Substitutions in a two-helix minibinder against adenylate kinase

The starting design is a 70-residue minibinder that lays two helices against a largely helical patch of adenylate kinase from Bacteroidota. All structures and binding effects described here are computed predictions, and none has been measured.

Target sequence: MKIHIMGASCAGSTTLGNALSENLGIPYFDTDDFFWERSAVPYTVRRDAPTRSAMLREAISGLDSYIVGGSLISWGDEWLSMFDWVVFLYVPKEIRMQRLVDRELERYGDAIYTDTERNQLFREFYDWAAKYDDRDFTGRNVGIHEAWLGRVSCRVMEIRGDTSVTERVEKVRAAIGELHDKSIGL

Starting binder sequence: SEEAKARLAAAIVRKVRRYAESRFREKVRDVLENRFGLSYRQKQRVIRELKKDYKRRLELIDENNREMFR

Modelled complex:
């Protein structure tokens, strides 16, 4: 089973990916681990598209089952045919933006407002993420995601709303067709 | 919308202020529990400085939240 999970930043792709990995016994790969170079300040040094795409393909090469979480737009058209299912997560902007702030608070505390440099990084990330619903935005947006979903060769499942990770796991398992005796309680 | 923006601004500033308050209370409790072996006068001085820092943090939080959601 080959599953792709995508959506806006803070839509819950990583949380769902890890939960599905544990429940199904399938390895999880996060695009952020390939998109960003390891650095002293995480999420600051980008890896070019051919390199990150090749690295991710190498990581999944020879696997019969895998979960990939994160956007694969701009990673190359070969990714359009790499999955049996794509799970699209959509969370309303207000909820998504509050989740972003919760995560930033957990990581950095009140420095997101009290430290000049951290505040600048926080504002930039917040403003970028807030534009996901703007189809005219030149960066990652819901329109670009929907267009890509219209191009994939596999089945697409949409999970919309502020649903729990448990509910999301149940929906994915039901969609892929099987709940075995040892299933949901794992 | 301007209404959604105002709700977010209020929710966010409340969360960040609560974080700052929690950290302040924790620091004051550590000083009062004498975890640092301070004299009475030293404790009063440290608590006074903690209060000044806390007040400044709230001012920065309020100011930068207003700027961000202007």
């Amino acid at each position: 089973m080959k599953i792709h999970i995508m959506g806006a930043s803070c839509a819950g792709s990583t949380t769902l990916g890890n939960a599905l990995s544990e429940n199904l016994g399938i390895p999880y790969f996060d695009t952020d681990d390939f998109f960003w170079e390891r650095s002293a300040v995480p999420y600051t040094v980008r890896r070019d598209a051919p390199t990150r795409s090749a690295m991710l393909r190498e990581a999944i090469s020879g696997l019969d089952s895998y979960i990939v979480g994160g956007s694969l737009i701009s990673w190359g058209d070969e990714w359009l045919s790499m999955f049996d299912w794509v799970v699209f997560l959509y969370v309303p902007k207000e909820i998504r933006m509050q989740r972003l702030v919760d995560r930033e608070l957990e990581r950095y505390g009140d420095a997101i407002y009290t430290d000049t440099e951290r505040n600048q990084l926080f504002r930039e990330f917040y403003d970028w993420a807030a534009k996901y619903d703007d189809r005219d935005f030149t960066g990652r947006n819901v329109g670009i995601h929907e267009a890509w979903l219209g191009r994939v060769s596999c089945r697409v499942m949409e999970i919309r709303g502020d649903t729990s990770v448990t509910e999301r796991v149940e929906k994915v398992r039901a969609a892929i067709g099987e709940l075995h005796d040892k299933s949901i309680g794992l | 919308s301007e209404e959604a923006k105002a709700r977010l601004a209020a929710a966010i500033v409340r969360k960040v202020r609560r974080y700052a308050e929690s950290r302040f209370r924790e620091k004051v409790r550590d000083v009062l529990e004498n975890r640092f072996g301070l004299s009475y006068r030293q404790k009063q001085r440290v608590i006074r400085e903690l209060k000044k820092d806390y007040k400044r943090r709230l001012e920065l939080i309020d100011e930068n939240n207003r700027e961000m959601f202007r």

On binder helix 1, L8, I12, V16 and Y19 run along the target from E94 to Y113, while R7 and K15 form salt bridges with the target's E94 and D102. On helix 2, R57 pairs with the target's D110, and L60, I61, N64, N65, M68 and F69 cover the surface around its Y113, T114 and Y126.

Below, positions up to 70 belong to the binder, and residues numbered 94 or higher to the target. Each variant is made from the running best, initially the starting design, and compared with it.

Variant 1. The first substitution is R to A at position 66, a helix 2 residue with no lasting target contact. It is predicted to reduce affinity and is not kept. Alanine makes no steady contact either, so the interface offers no explanation.

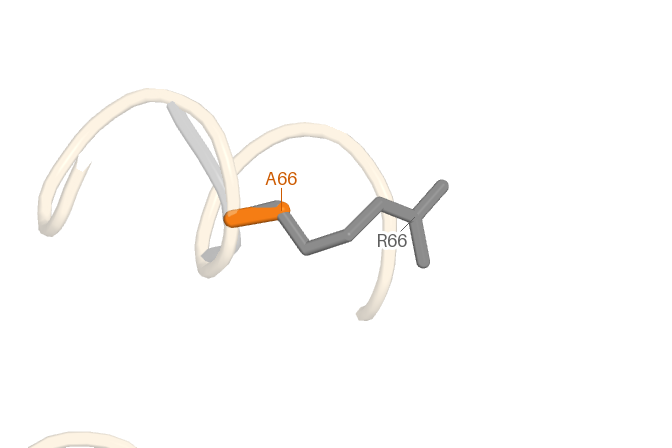
R to A at position 66, with no target residue near enough to draw; close-ups show the old side chain in gray, the new in orange and target residues in blue. The close-ups each come from a single predicted structure, whose polar contacts are dashed; the description keeps to bonds found in a majority of the models.

Variant 2. The substitution N to F at position 65 replaces a helix 2 amide that hydrogen-bonds to the target's Y113 and rests against it. The modeled complex is about as stable as before, and the running best stands. Phenylalanine cannot make that hydrogen bond and packs against F122 instead. Elsewhere, E67 gains a salt bridge with R123 and K15 gains packing, while R7 loses its salt bridge and I12 and V16 lose some packing. These changes may roughly cancel.

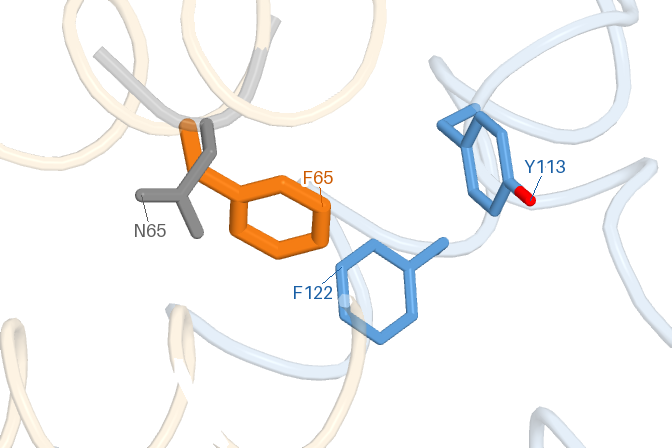
N to F at position 65, with target Y113 and F122.

Variant 3. Next is L to Y at position 8, where helix 1 meets the target's E94, M97 and Q98. Predicted affinity falls sharply, and leucine stays. The variant has no reliable placement on the target. A rigid aromatic ring may be too bulky for a site that accommodates leucine.

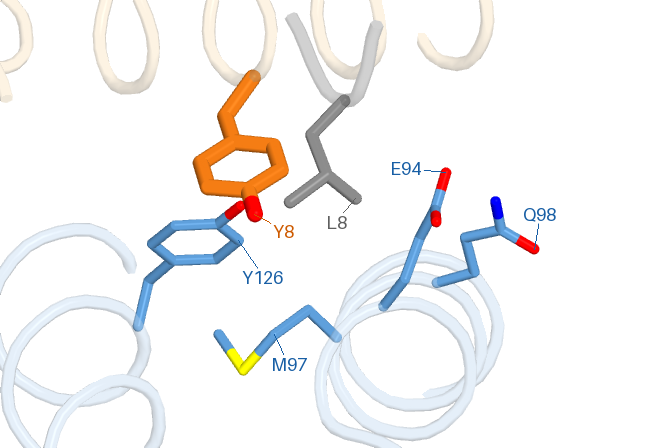
L to Y at position 8, with target E94, M97, Q98 and Y126.

Variant 4. This variant combines R to A at position 57 with F to Y at position 69, both on helix 2. R57 forms a salt bridge with D110 and a hydrogen bond with T114, and F69 lies against Y126. The pair is predicted to reduce affinity greatly and is discarded. No dependable binding mode emerges. Losing the arginine's polar bonds is a plausible cause, but the added hydroxyl at 69 could also contribute.

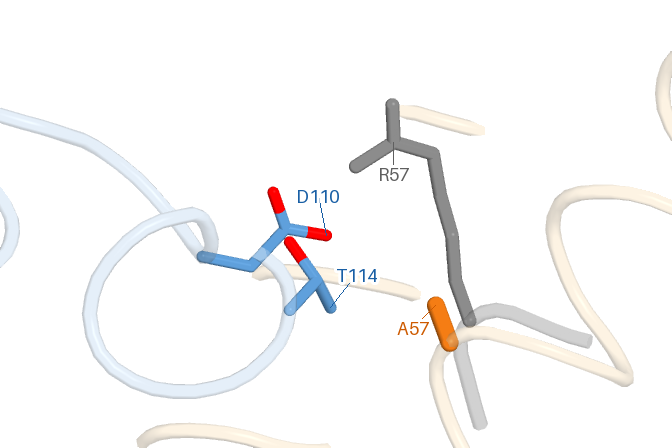
R to A at position 57, with target D110 and T114.

Variant 5. The substitution Y to D at position 19 replaces a helix 1 ring that covers the target's L105, G109 and D110. The modeled complex is strongly destabilized, so tyrosine stays. The binder's position becomes uncertain. Aspartate probably both removes a broad packing surface and brings negative charge close to D110.

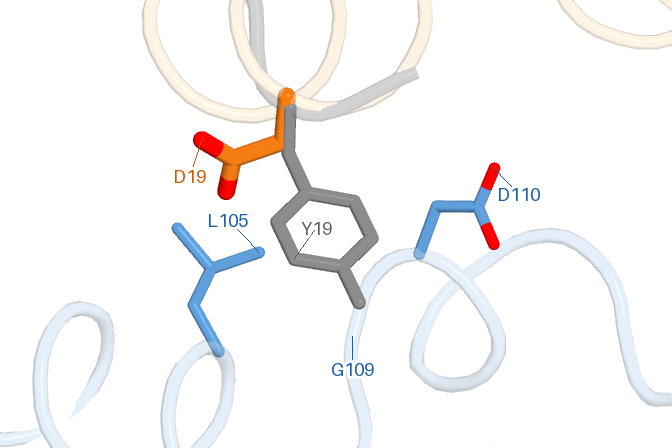
Y to D at position 19, laid onto the earlier design's pose, with target L105, G109 and D110.

Variant 6. Helix 1 receives L to D at position 8 and V to I at position 16. L8 touches E94, M97 and Q98, while V16 touches L105, D110 and Y113. Predicted affinity drops steeply, with no convincing arrangement of the complex, and neither substitution is kept. Aspartate may lose nonpolar packing and repel E94, and isoleucine may crowd its neighbors. Their effects cannot be separated.

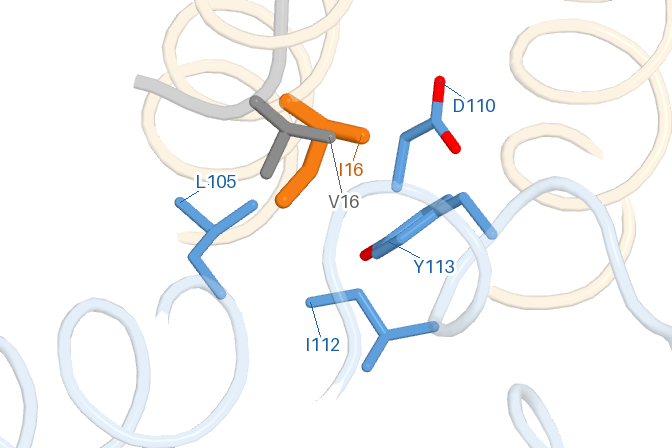
V to I at position 16, with target L105, D110, I112 and Y113.

Variant 7. The substitution N to Y at position 65 again replaces a hydrogen-bonding partner of the target's Y113. It is predicted to reduce affinity greatly and is set aside. The binder finds no well-defined seat. Since phenylalanine is tolerated here, the ring alone is an unlikely cause; the extra hydroxyl may reach too far or be buried without a partner.

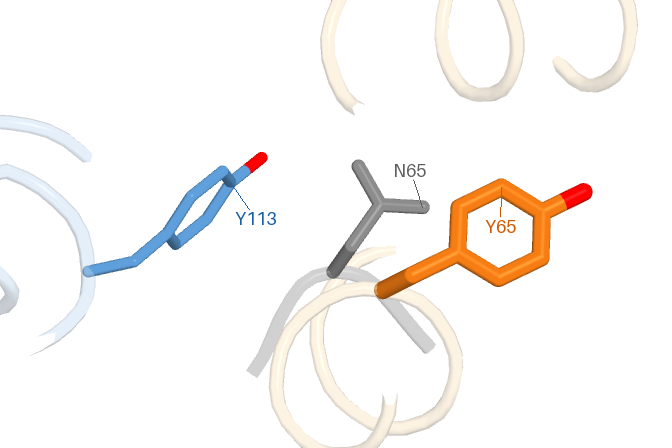
N to Y at position 65, laid onto the earlier design's pose, with target Y113.

Variant 8. This variant has V to L at position 16, whose valine nestles among the target's L105, D110 and Y113. The modeled complex is strongly destabilized, and valine stays. No trustworthy pose is found. Leucine is also nonpolar but extends farther, which suggests a site with little room to spare.

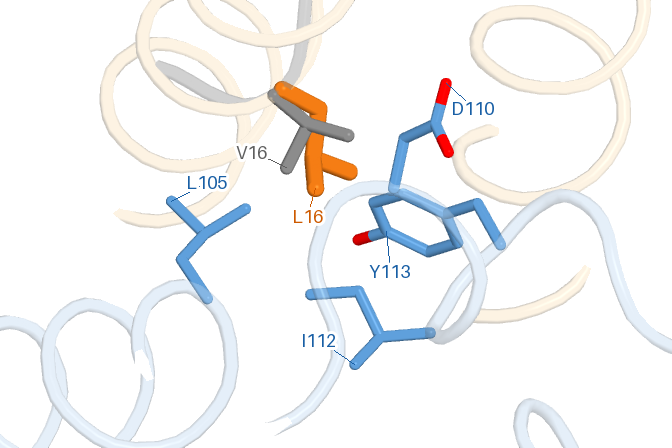
V to L at position 16, laid onto the earlier design's pose, with target L105, D110, I112 and Y113.

Variant 9. The substitution E to K at position 67 reverses the charge of a helix 2 residue that only grazes the target's R123. Predicted affinity is far lower, and glutamate stays. The complex has no reliable geometry. Charges act at a distance, so lysine may repel R123 even from the edge of the interface.

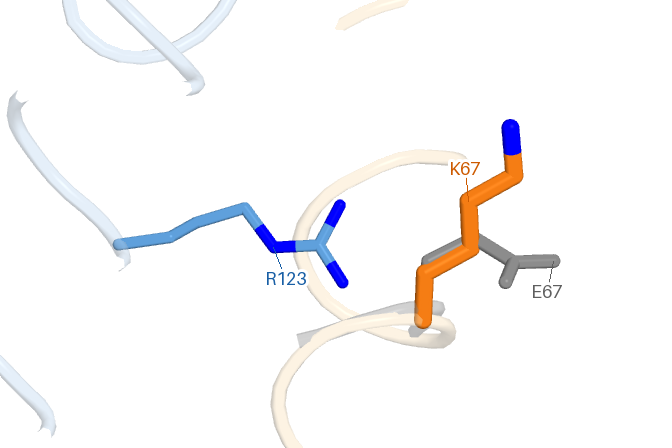
E to K at position 67, with target R123.

Variant 10. Next is E to R at position 67, replacing the same glancing contact with R123. This substitution is predicted to reduce affinity greatly and is not kept. Again the binder cannot be placed with confidence. The agreement between two differently shaped positive side chains supports charge as the cause.

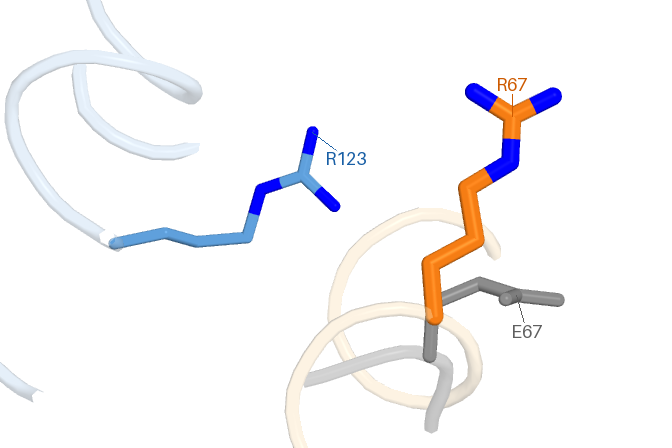
E to R at position 67, with target R123.

Variant 11. The substitution E to D at position 67 shortens the side chain near R123 while preserving its charge. The modeled complex is destabilized, though less than by the charge reversals, and glutamate stays. D67 and N64 each gain a backbone hydrogen bond with R123, and R57 gains packing on D110. However, the R7 salt bridge disappears, along with the hydrogen bonds from R57 to T114 and from N65 to Y113. The shorter side chain may shift the binder at the expense of bonds elsewhere.

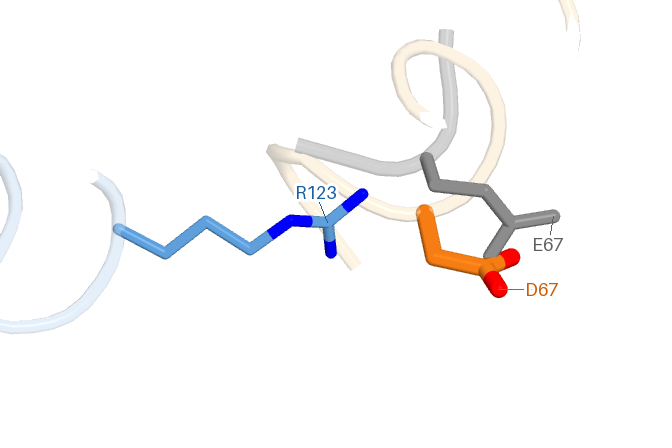
E to D at position 67, with target R123.

Variant 12. The substitution V to Y at position 16 puts an aromatic ring where valine meets L105, D110 and Y113. Predicted affinity falls sharply, and the running best is unchanged. No credible pose results. As with leucine, the larger side chain probably keeps helix 1 from settling against the target.

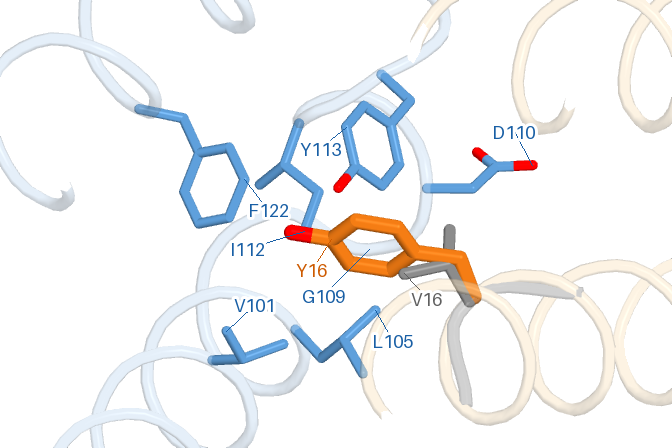
V to Y at position 16, laid onto the earlier design's pose, with target V101, L105, G109, D110, I112, Y113 and F122.

Variant 13. Helix 2 receives E to A at position 59 and N to H at position 65. E59 has no persistent target contact, while N65 packs against Y113 and hydrogen-bonds to it. The pair is predicted to enhance affinity, and this variant becomes the running best. A59 makes no steady contact, and H65 keeps both interactions with Y113. Histidine may suit the site by offering a compact ring that still hydrogen-bonds, and alanine may steady the helix. Neither can be credited alone.

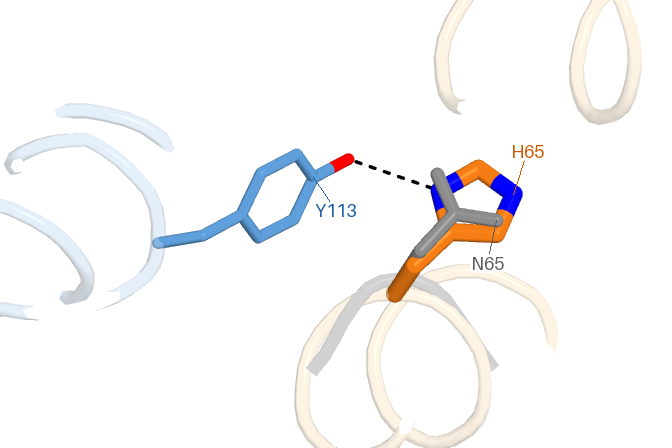
N to H at position 65, with target Y113.

Variant 14. The substitution F to P at position 36 alters a loop residue with no sustained target contact. The modeled complex is stabilized, and proline joins A59 and H65 in the new running best. P36 also stays clear of the target, but N64 gains a backbone hydrogen bond with R123. Proline restricts the backbone and may help set the orientation of the helices, an effect that would be indirect.

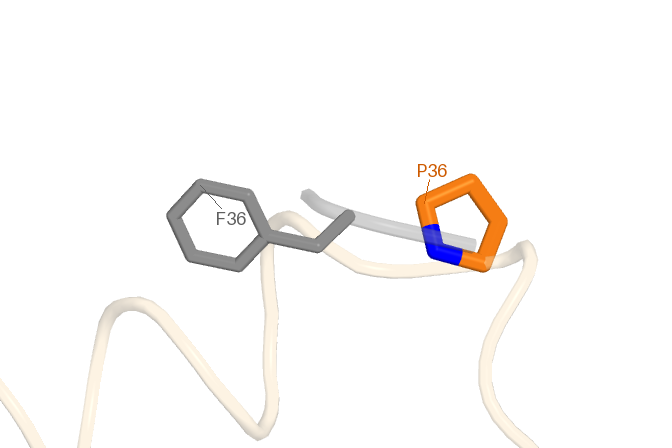
F to P at position 36, with the old binder laid onto the new pose and no target residue near enough to draw.

Variant 15. The substitution R to E at position 57 reverses the charge of the residue bonded to the target's D110 and T114. Predicted affinity drops steeply, and arginine stays. E57 places its negative charge beside D110, and a new salt bridge from R23 to D110 apparently cannot compensate. Together with variant 4, this suggests that the arginine anchors helix 2.

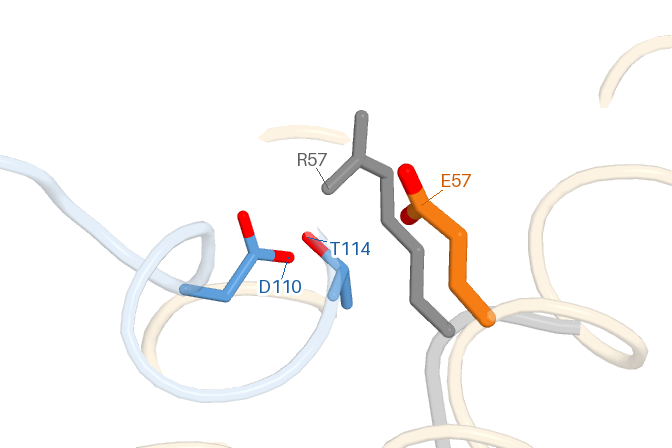
R to E at position 57, with target D110 and T114.

Variant 16. This variant combines I to T at position 61 with H to Y at position 65. I61 rests on Y113 and T114, and H65 packs against Y113 and hydrogen-bonds to it. The pair is predicted to reduce affinity greatly and is discarded. The binder's placement is unresolved. Threonine offers less nonpolar surface, but tyrosine at 65 is already unfavorable alone in variant 7, so the cost of threonine is unknown.

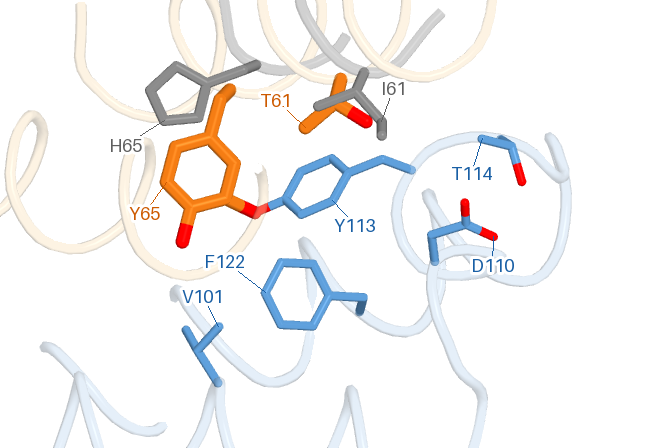
I to T at position 61 and H to Y at position 65, with target V101, D110, Y113, T114 and F122.

The best design overall is variant 14, which carries F to P at position 36, E to A at position 59 and N to H at position 65. Its predicted binding is far better than that of the starting design, and its interface is modeled with confidence.

Final binder sequence: SEEAKARLAAAIVRKVRRYAESRFREKVRDVLENRPGLSYRQKQRVIRELKKDYKRRLALIDENHREMFR

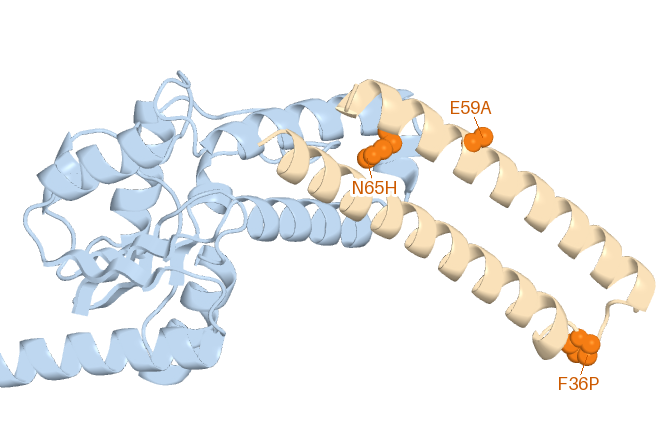
The final complex, with the target in pale blue, the binder in pale orange and side chains that differ from the start as orange spheres.

For this target, the predictions favor closely fitted packing on helix 1: leucine at 8 against M97, a small valine at 16 beside L105 and Y113, and a broad tyrosine at 19 over L105 and G109. On helix 2, they favor arginine at 57 for D110 and T114, a compact hydrogen-bonding side chain such as histidine at 65 for Y113, and glutamate at 67 near R123. Away from the interface, they favor proline at 36 and retaining arginine at 66. The binder's I12, K15, L60, I61, N64, M68 and F69 complete the modeled interface, though none is varied alone.

The predictions disfavor added bulk at 8 or 16, tyrosine at 65, negative charge at 19 or 57 beside the target's D110, and positive charge at 67 beside its R123.